Side-chain replacements in a nanobody modelled against a Laribacter DUF2442 protein

Target, a DUF2442 domain-containing protein from Laribacter: MTARLTQVLPLHGQRMIVGFDNGISATLWLSRVTAGMQEDFSALADPALFRSATVSDNQVVWSNGLKLSGEQLYAHARGQH

Starting nanobody, numbered sequentially along the chain: DVQLVESGGGLVQAGGSLRLSCAASGFTFSKYEMYWGRQAPGKGREWVSGIDRKSKYPAYASSVKGRFTISRDNAKNTLYLQMNNLKPEDTALYYCVKFKSNEEDESPSVGNFAYWGQGTQVTVSS

The predicted pose of the binder on its target:
Amino acid sequence: MTARLTQVLPLHGQRMIVGFDNGISATLWLSRVTAGMQEDFSALADPALFRSATVSDNQVVWSNGLKLSGEQLYAHARGQH
Amino acid sequence: DVQLVESGGGLVQAGGSLRLSCAASGFTFSKYEMYWGRQAPGKGREWVSGIDRKSKYPAYASSVKGRFTISRDNAKNTLYLQMNNLKPEDTALYYCVKFKSNEEDESPSVGNFAYWGQGTQVTVSS
């Protein structure tokens, strides 16, 4: 059973709570989740843009088109144990 | 022991207002970000709102933004949620929530463990 992203709550300091359909939630730092990715997430330093985060199709999506996959976010939520 | 005791729920007609309270004990309340979560019948738990230690950065789920206001009183160890313009879809058991680690801990893995209160029922009739 693959857990699917159901919610994102953007917080100050480029943190966010992510929730999944299996009941797992985690507070994640954007810098930790994006570490080592080739895409440039630096635009999310703008708090208004960061707060635009929504869940769509098992992804967190920002209004400028940046995305993070639910699978990647789930791995961070579980692998941080 | 951490205790989070919610109150202020009830039955209200659509368009009405309620103010929820959460009495916190067993930890230094002023050092922790605090949150409201909810669970509607037959659905998973949902994050509703959060507030930092000093009340500078309230956060809201898009479904409640503009209608709900989170606040805290650190002298009284109490978290609040003012809910206005309530809708039937707001019907849920509402929980006060804190994470094990405060915001001084930058390790995301420590934030996975959350303490949820017992909940207070909000029922919005159409």
């Amino acid at each position: 059973m693959t857990a699917r992203l159901t919610q994102v709550l953007p917080l100050h300091g480029q943190r966010m709570i992510v929730g999944f359909d299996n009941g797992i939630s985690a507070t994640l730092w954007l810098s930790r989740v994006t570490a080592g990715m080739q895409e440039d997430f630096s635009a999310l330093a703008d708090p208004a843009l960061f707060r635009s985060a929504t869940v769509s199709d098992n992804q967190v999506v920002w209004s400028n088109g940046l995305k993070l996959s639910g699978e990647q976010l789930y791995a961070h939520a579980r692998g941080q144990h | 022991d951490v205790q989070l005791v919610e109150s202020g729920g009830g039955l209200v007609q659509a368009g009405g207002s309620l103010r929820l309270s959460c009495a916190a004990s067993g930890f230094t309340f002023s050092k922790y970000e605090m949150y409201w979560g909810r669970q509607a019948p037959g659905k998973g738990r949902e994050w509703v709102s959060g507030i930092d230690r000093k009340s500078k950065y309230p956060a809201y789920a898009s479904s409640v933004k503009g209608r709900f206001t989170i606040s805290r009183d650190n002298a009284k160890n109490t978290l609040y949620l003012q809910m206005n313009n309530l809708k039937p879809e707001d019907t849920a058991l509402y929980y006060c929530v804190k994470f094990k680690s405060n915001e001084e801990d930058e390790s995301p893995s420590v934030g996975n463990f959350a303490y949820w209160g017992q909940g207070t029922q909000v029922t919005v009739s159409s």

All structures and binding outcomes are computed predictions, not measurements.

The first design introduced E103D and E106I into the binder's CDR3, where Glu103 had grazed target Arg15 and Glu106 had rested against target Trp29. The predicted verdict was an equivalent binder, and the starting design remained the parent. Both new residues kept those contacts, suggesting that position 106 did not need its charge.

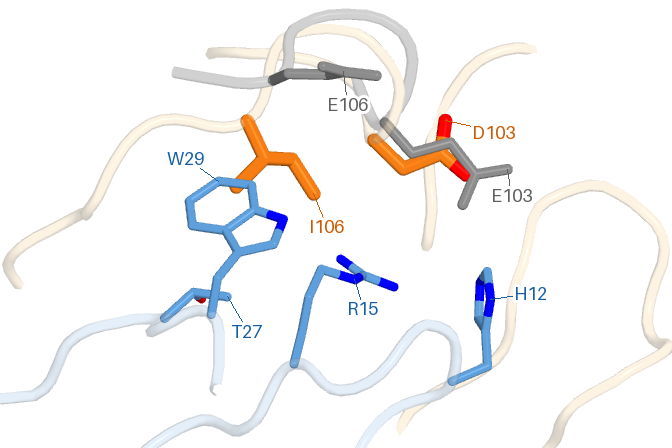
E103D and E106I near target Arg15 and Trp29, with old side chains gray, new ones orange and target residues blue. These views use one predicted model apiece and draw its polar contacts as dashes; a bond that most other predictions lack is treated as absent in the text.

S109N and V110L also lay in CDR3. Ser109 had contacted target Gln80 and hydrogen-bonded to its backbone, while Val110 had no stable partner. Predicted binding improved, and this design became the parent. Asn109 brushed target Thr27, Leu28 and several C-terminal residues, and Leu110 grazed target Gln80. These light contacts explained little, although the loss of a like-charge approach between framework Lys65 and target Arg51 may have helped.

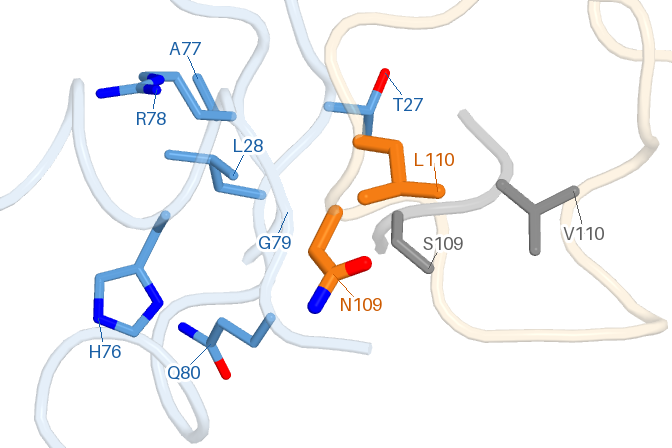
S109N and V110L near target Thr27, Leu28 and Gln80.

The next design combined Y35L, Y57L, S107R and L110I. CDR1 Tyr35 had lain against target Leu11 and Ile17, and CDR2 Tyr57 against target His12; Ser107 and Leu110 had grazed target Arg32 and Gln80, respectively. The result was a much worse predicted binder. Leu57 still met His12, but Arg107 and Ile110 found no lasting partner and Leu35 only brushed target Leu9 and Ile17. Leucine may have been too short to cover this hydrophobic patch.

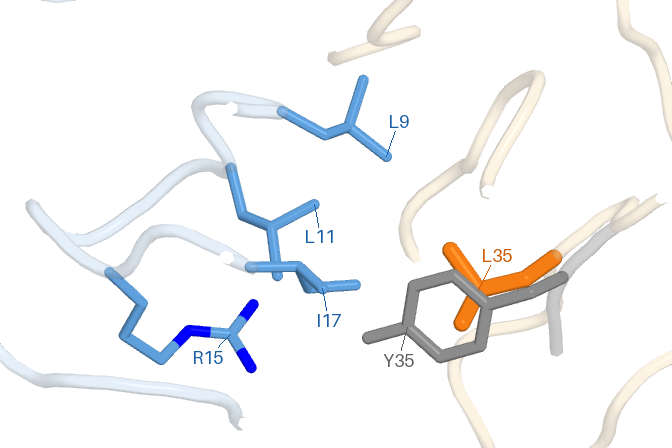
Y35L beside target Leu9, Leu11 and Ile17.

E33W, Y57Q and G111Y altered CDR1 Glu33, which had formed a salt bridge with target Arg15; Tyr57, which had contacted target His12; and CDR3 Gly111, which had skimmed target Ser25 and Ala26. The computed verdict was strongly unfavorable. No reliable binding arrangement emerged. Tryptophan could not reproduce the charge pair, a plausible cost, but the replacements were not separated.

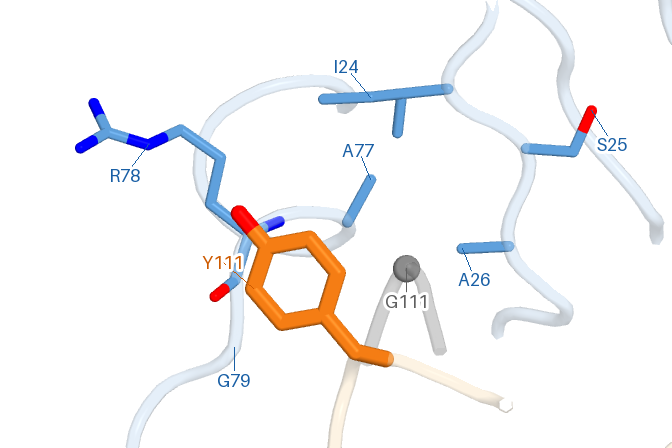
G111Y laid onto the parent's pose near target Ser25 and Ala26.

D52N, F99I and E103I followed. In the parent, CDR2 Asp52 had grazed target His12, CDR3 Phe99 had pressed against target Ile17, and Glu103 had paired with target Arg15. Together the replacements produced a predicted loss in binding. Asn52 still grazed His12, Ile99 only brushed target Thr27, and Ile103 made no persistent contact. Losing an aromatic contact and a salt bridge apparently outweighed new packing elsewhere on target Leu9, Leu11 and Trp29.

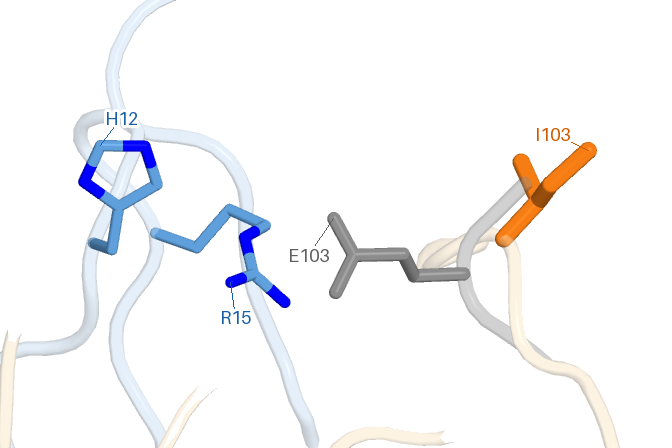
E103I near target His12 and Arg15.

E104G, E106I, P108G and L110D were made together in CDR3. Neither glutamate had a stable partner in the parent, Pro108 had rested on target Trp29, and Leu110 had grazed target Gln80. The predicted verdict was an improved binder, which became the parent.

The pose shifted. Gly104 hydrogen-bonded through its backbone to target Thr27, while Ile106 and Gly108 formed backbone-to-backbone bonds with target Thr27 and Ser25, respectively. Asp110 only brushed target Gly23. Binder Ser107 gained a bond to the target Ala77 backbone, and binder Phe113 settled against Ser25. Glycine is flexible and, unlike proline, has a backbone NH, so the replacements may have let the loop pair with this target strand.

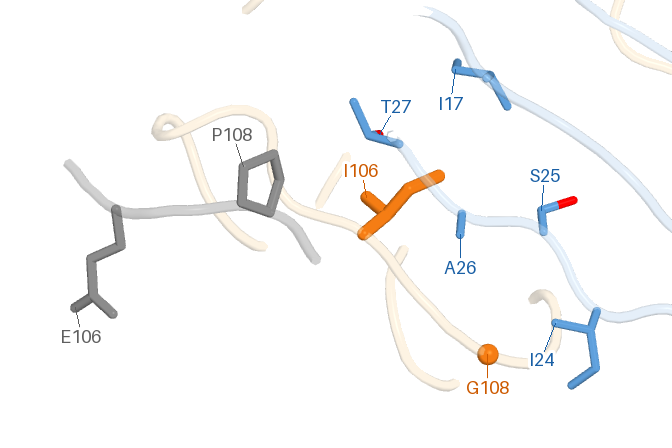
P108G and E106I along target Ser25, Ala26 and Thr27.

Y35N and F113G replaced two aromatic residues: Tyr35, by then against target Leu9 and Ile17, and CDR3 Phe113, against target Ser25. Predicted binding deteriorated sharply, and the complex could not be modelled with confidence. A small polar residue and a glycine presumably could not fill the space left by the rings.

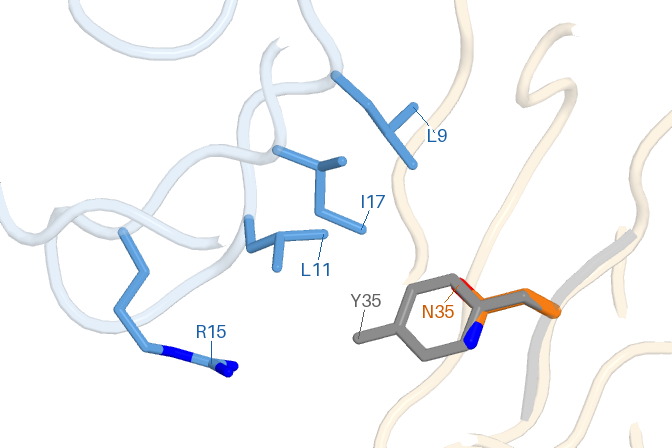
Y35N laid onto the parent's pose beside target Leu9 and Ile17.

I106F, S107I, G108Y and N109D spanned the middle of CDR3. The first three positions had hydrogen-bonded to the target backbone at Thr27, Ala77 and Ser25, respectively, and Asn109 had skimmed target residues 22 to 24. This gave a worse predicted binder. Tyr108 lay against target Ile24 and Arg78, but the other new residues touched only lightly and all three bonds disappeared. The added bulk may have held the loop off the strand.

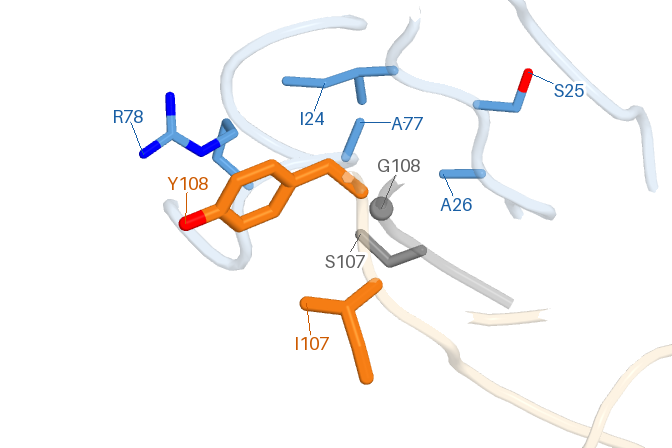
S107I and G108Y near target Ile24, Ser25 and Arg78.

E33M and Y35G changed the CDR1 residues that had paired with target Arg15 and covered target Leu9 and Ile17. The predicted verdict was highly unfavorable, with no dependable placement of the binder. Methionine lacks a charge and glycine a side chain, so either lost interaction could have been responsible.

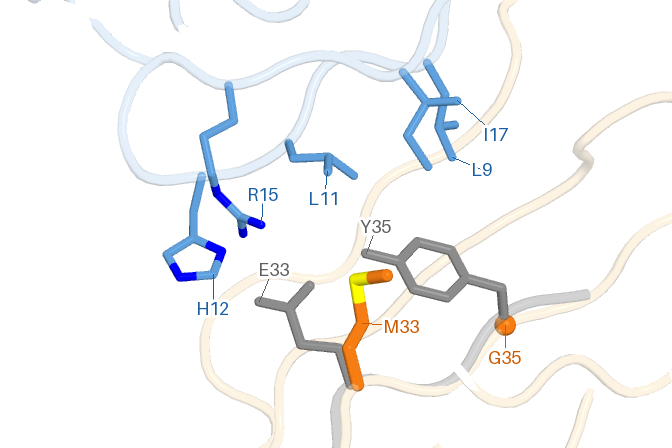
E33M and Y35G laid onto the parent's pose near target Leu9, Arg15 and Ile17.

Y35V was paired with G104N. Tyr35 had covered target Leu9 and Ile17, and the Gly104 backbone had bonded to target Thr27. In the parent, these replacements produced a large predicted loss in binding. Val35 reached only Ile17, Asn104 had no stable partner, and the pose moved, breaking the hydrogen bonds from binder residues 106 to 108. Both reduced hydrophobic cover and a less flexible loop could have contributed.

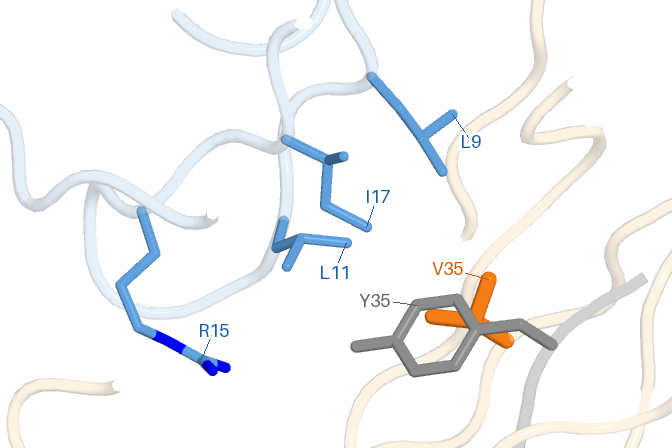
Y35V beside target Leu9 and Ile17.

N109M and F113L altered Asn109, which had skimmed target Asn22, Gly23 and Ile24, and Phe113, which had leaned on target Ser25. The predicted verdict was an impaired binder. Met109 grazed Ile24, Leu113 lost contact, and the bonds from binder residues 106 to 108 again vanished. The phenylalanine ring may have supported that loop arrangement.

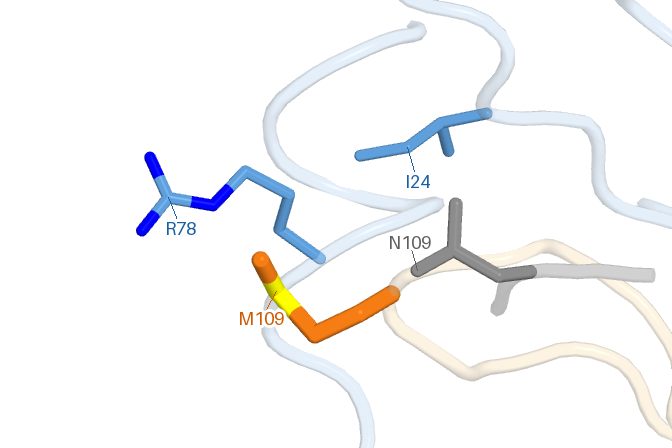
N109M near target Ile24 and Arg78.

G104Y, S107N, G108K and N109D replaced the binder residues bonded to target Thr27, Ala77 and Ser25, along with the lightly engaged Asn109. Modelled binding deteriorated. The pose shifted, none of the new residues held a contact, and binder Phe113 left Ser25. Large side chains in place of both glycines probably disfavored the loop's earlier shape.

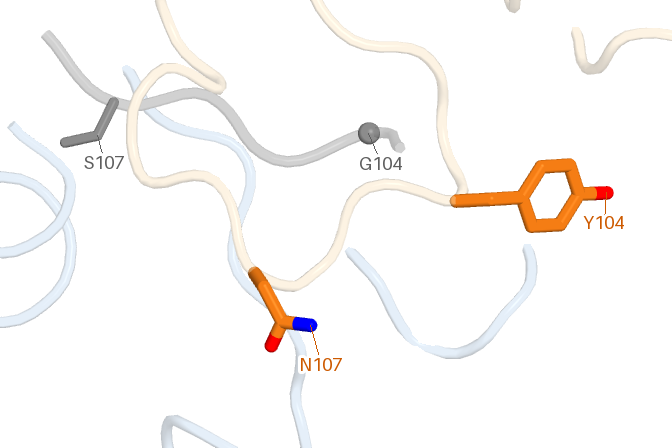
S107N and G104Y, with no target residue close enough to be drawn.

Another design carried Y57R, G104L, I106G and D110E. Tyr57 had contacted target His12, Gly104 and Ile106 had bonded to target Thr27, and Asp110 had grazed target Gly23. The outcome was a far worse predicted binder. In a shifted pose Arg57 still met His12, but Leu104 and Glu110 were unengaged and Gly106 only skimmed target Thr27 to Trp29 and Arg32. The contacts of binder Ser107 and Phe113 were also lost, suggesting that moving the glycine along the loop did not preserve its fit.

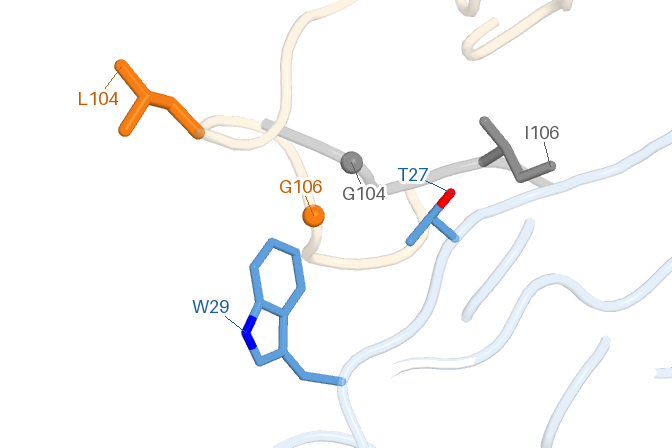
I106G and G104L near target Thr27 and Trp29.

S107V, D110L and G111F came next. Ser107 had bonded to the target Ala77 backbone, Asp110 had grazed target Gly23, and Gly111 had no stable partner. The computed verdict was favorable, and this design became the parent.

The pose changed again. Val107 was unengaged, but Leu110 nestled against target Ile17, Ser25 and Ala26 and formed a backbone-to-backbone bond with Ser25. Phe111 covered Gly23 and Ser25, while binder Asn109 contacted target Ile24 and bonded to the Ser25 backbone. Burying nonpolar side chains over these small target residues probably outweighed the loss of the Ile106 backbone bond and some packing by framework Trp47. Leucine had done little at position 110 earlier, so its role appeared to depend on the surrounding loop.

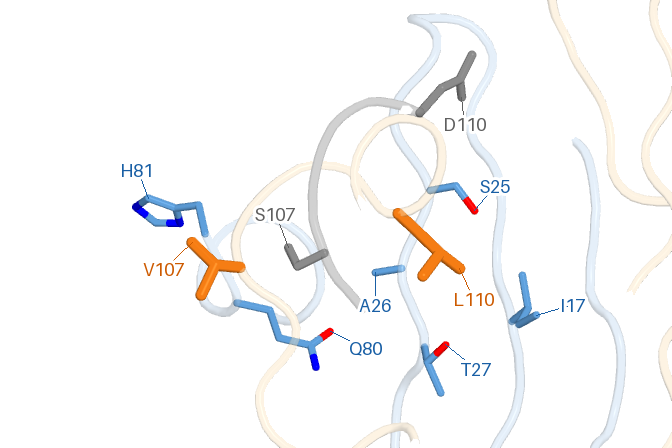
D110L and S107V near target Ile17, Ser25, Ala26 and Gln80.

K56W, Y57E and G104M altered the unengaged CDR2 Lys56; Tyr57, which now lay against target His12 and Arg51; and Gly104, which grazed target Trp29. They produced a large predicted loss in binding. Trp56 and Glu57 both contacted His12, Glu57 formed a salt bridge with Arg51, and Met104 still grazed Trp29. Binder Phe111 left target Gly23, but the contacts did not account for so large a decline.

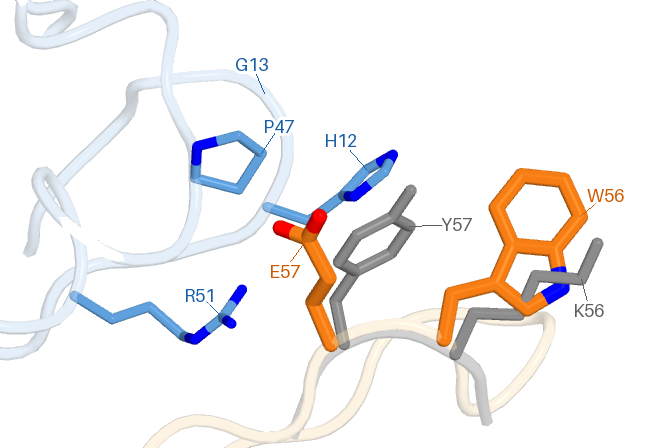
Y57E and K56W near target His12 and Arg51.

F99Y and I106D replaced Phe99, which had pressed against target Ile17, and Ile106, which had grazed target Thr27. The predicted verdict was a severely impaired binder. Tyr99 only brushed Ile17 and Thr27, and Asp106 still grazed Thr27. Binder Asn109 lost its bonds to the target Gly23 and Ser25 backbones, and binder Phe111 left Gly23. An added hydroxyl beside a hydrophobic patch, or an unpaired charge, may have unsettled the loop.

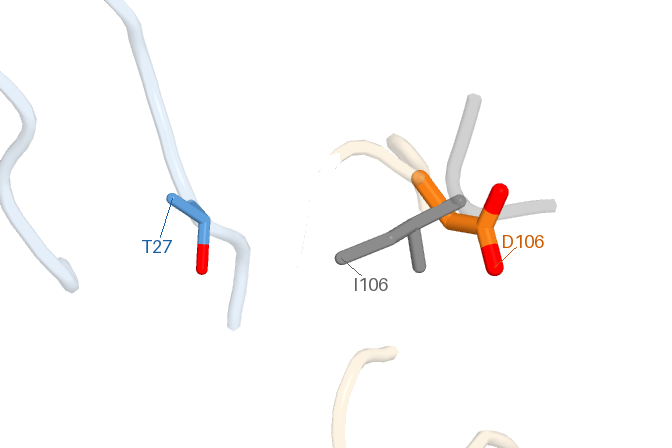
I106D beside target Thr27.

P58T, V107G and L110F changed CDR2 Pro58, which had grazed target Arg51; the unengaged Val107; and Leu110, which had been seated on target Ile17, Ser25 and Ala26. Predicted binding deteriorated greatly. The pose shifted, and although Gly107 bonded to target Thr27 and Gln80, Thr58 lost contact and Phe110 merely brushed Ser25. Binder Asn109 also lost target Gly23 and Ile24. The ring may have been too large for the leucine's site.

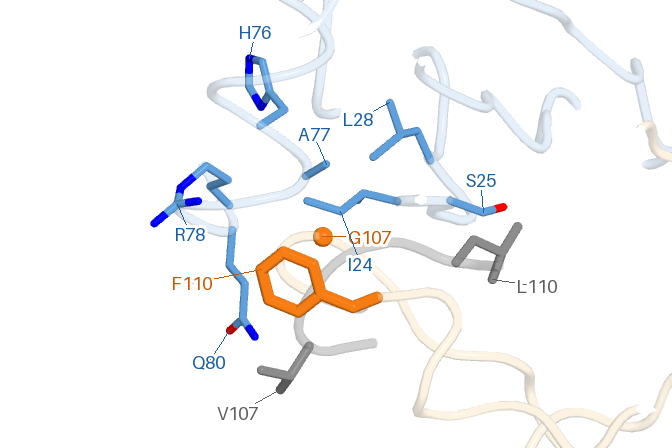
L110F and V107G near target Ser25, Leu28 and Gln80.

Y57L, V107M, G108R and N109Y were combined. Tyr57 had contacted target His12 and Arg51, Val107 and Gly108 had no stable partners, and Asn109 had lain on target Ile24 while bonding to the Gly23 and Ser25 backbones. This yielded a worse predicted binder. Leu57 retained only His12. Met107 paired with the target Thr27 backbone, Arg108 bonded to the target His76 and Ala77 backbones, and Tyr109 engaged target Ile24, Ser25 and Arg78. These added contacts left the decline unexplained, although losing Tyr57 or the Gly23 bond may have mattered.

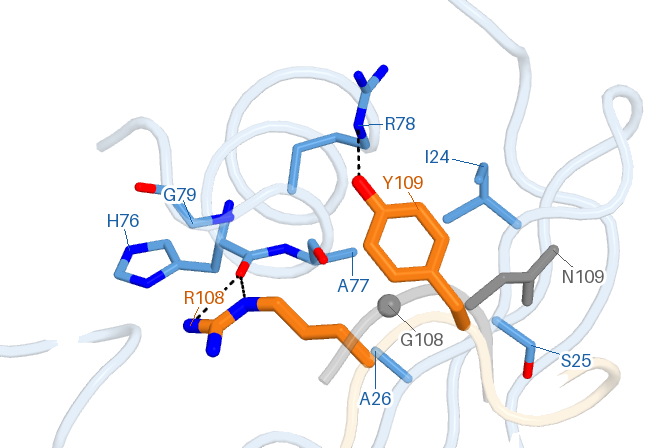
G108R and N109Y near target Ile24, Ser25, Ala77 and Arg78.

The best design overall therefore differed from the start by E104G, E106I, S107V, P108G, S109N, V110L and G111F, all in CDR3. It was predicted to bind far better, with a confidently modelled interface.

Final design: DVQLVESGGGLVQAGGSLRLSCAASGFTFSKYEMYWGRQAPGKGREWVSGIDRKSKYPAYASSVKGRFTISRDNAKNTLYLQMNNLKPEDTALYYCVKFKSNEGDIVGNLFNFAYWGQGTQVTVSS

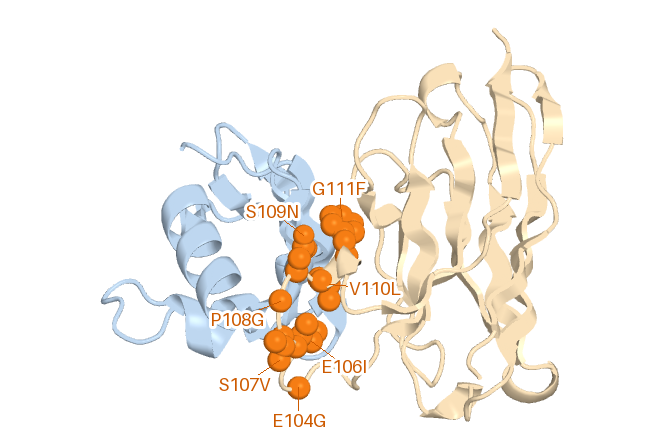
The final complex, with the target pale blue, the binder pale orange and side chains that differ from the start as orange spheres.

The predictions favored hydrophobic cover of the target's sheet around Ile17, supplied by binder Tyr35, Trp47, Phe99 and Leu110. Trp47 also reached target Leu9 and hydrogen-bonded to target Gln7 and Ser25. Around this center, they favored an acid at binder position 33 for target Arg15 and a tyrosine at 57 for target His12 and Arg51, with binder Lys65 bonding to the Arg51 backbone. Along the target strand from Gly23 to Ala26, the preferred binder residues were a hydrogen-bonding asparagine at 109, leucine at 110 and phenylalanine at 111, preceded by glycines at 104 and 108 that probably let the loop reach it.

The predictions argued against shrinking Tyr35, removing the charge of Glu33, replacing Tyr57 or Phe99, and enlarging Leu110 or either glycine. Because replacements were always made in groups, these preferences remain inferences. An extra salt bridge or hydrogen bond did not ensure better predicted binding when established contacts were lost.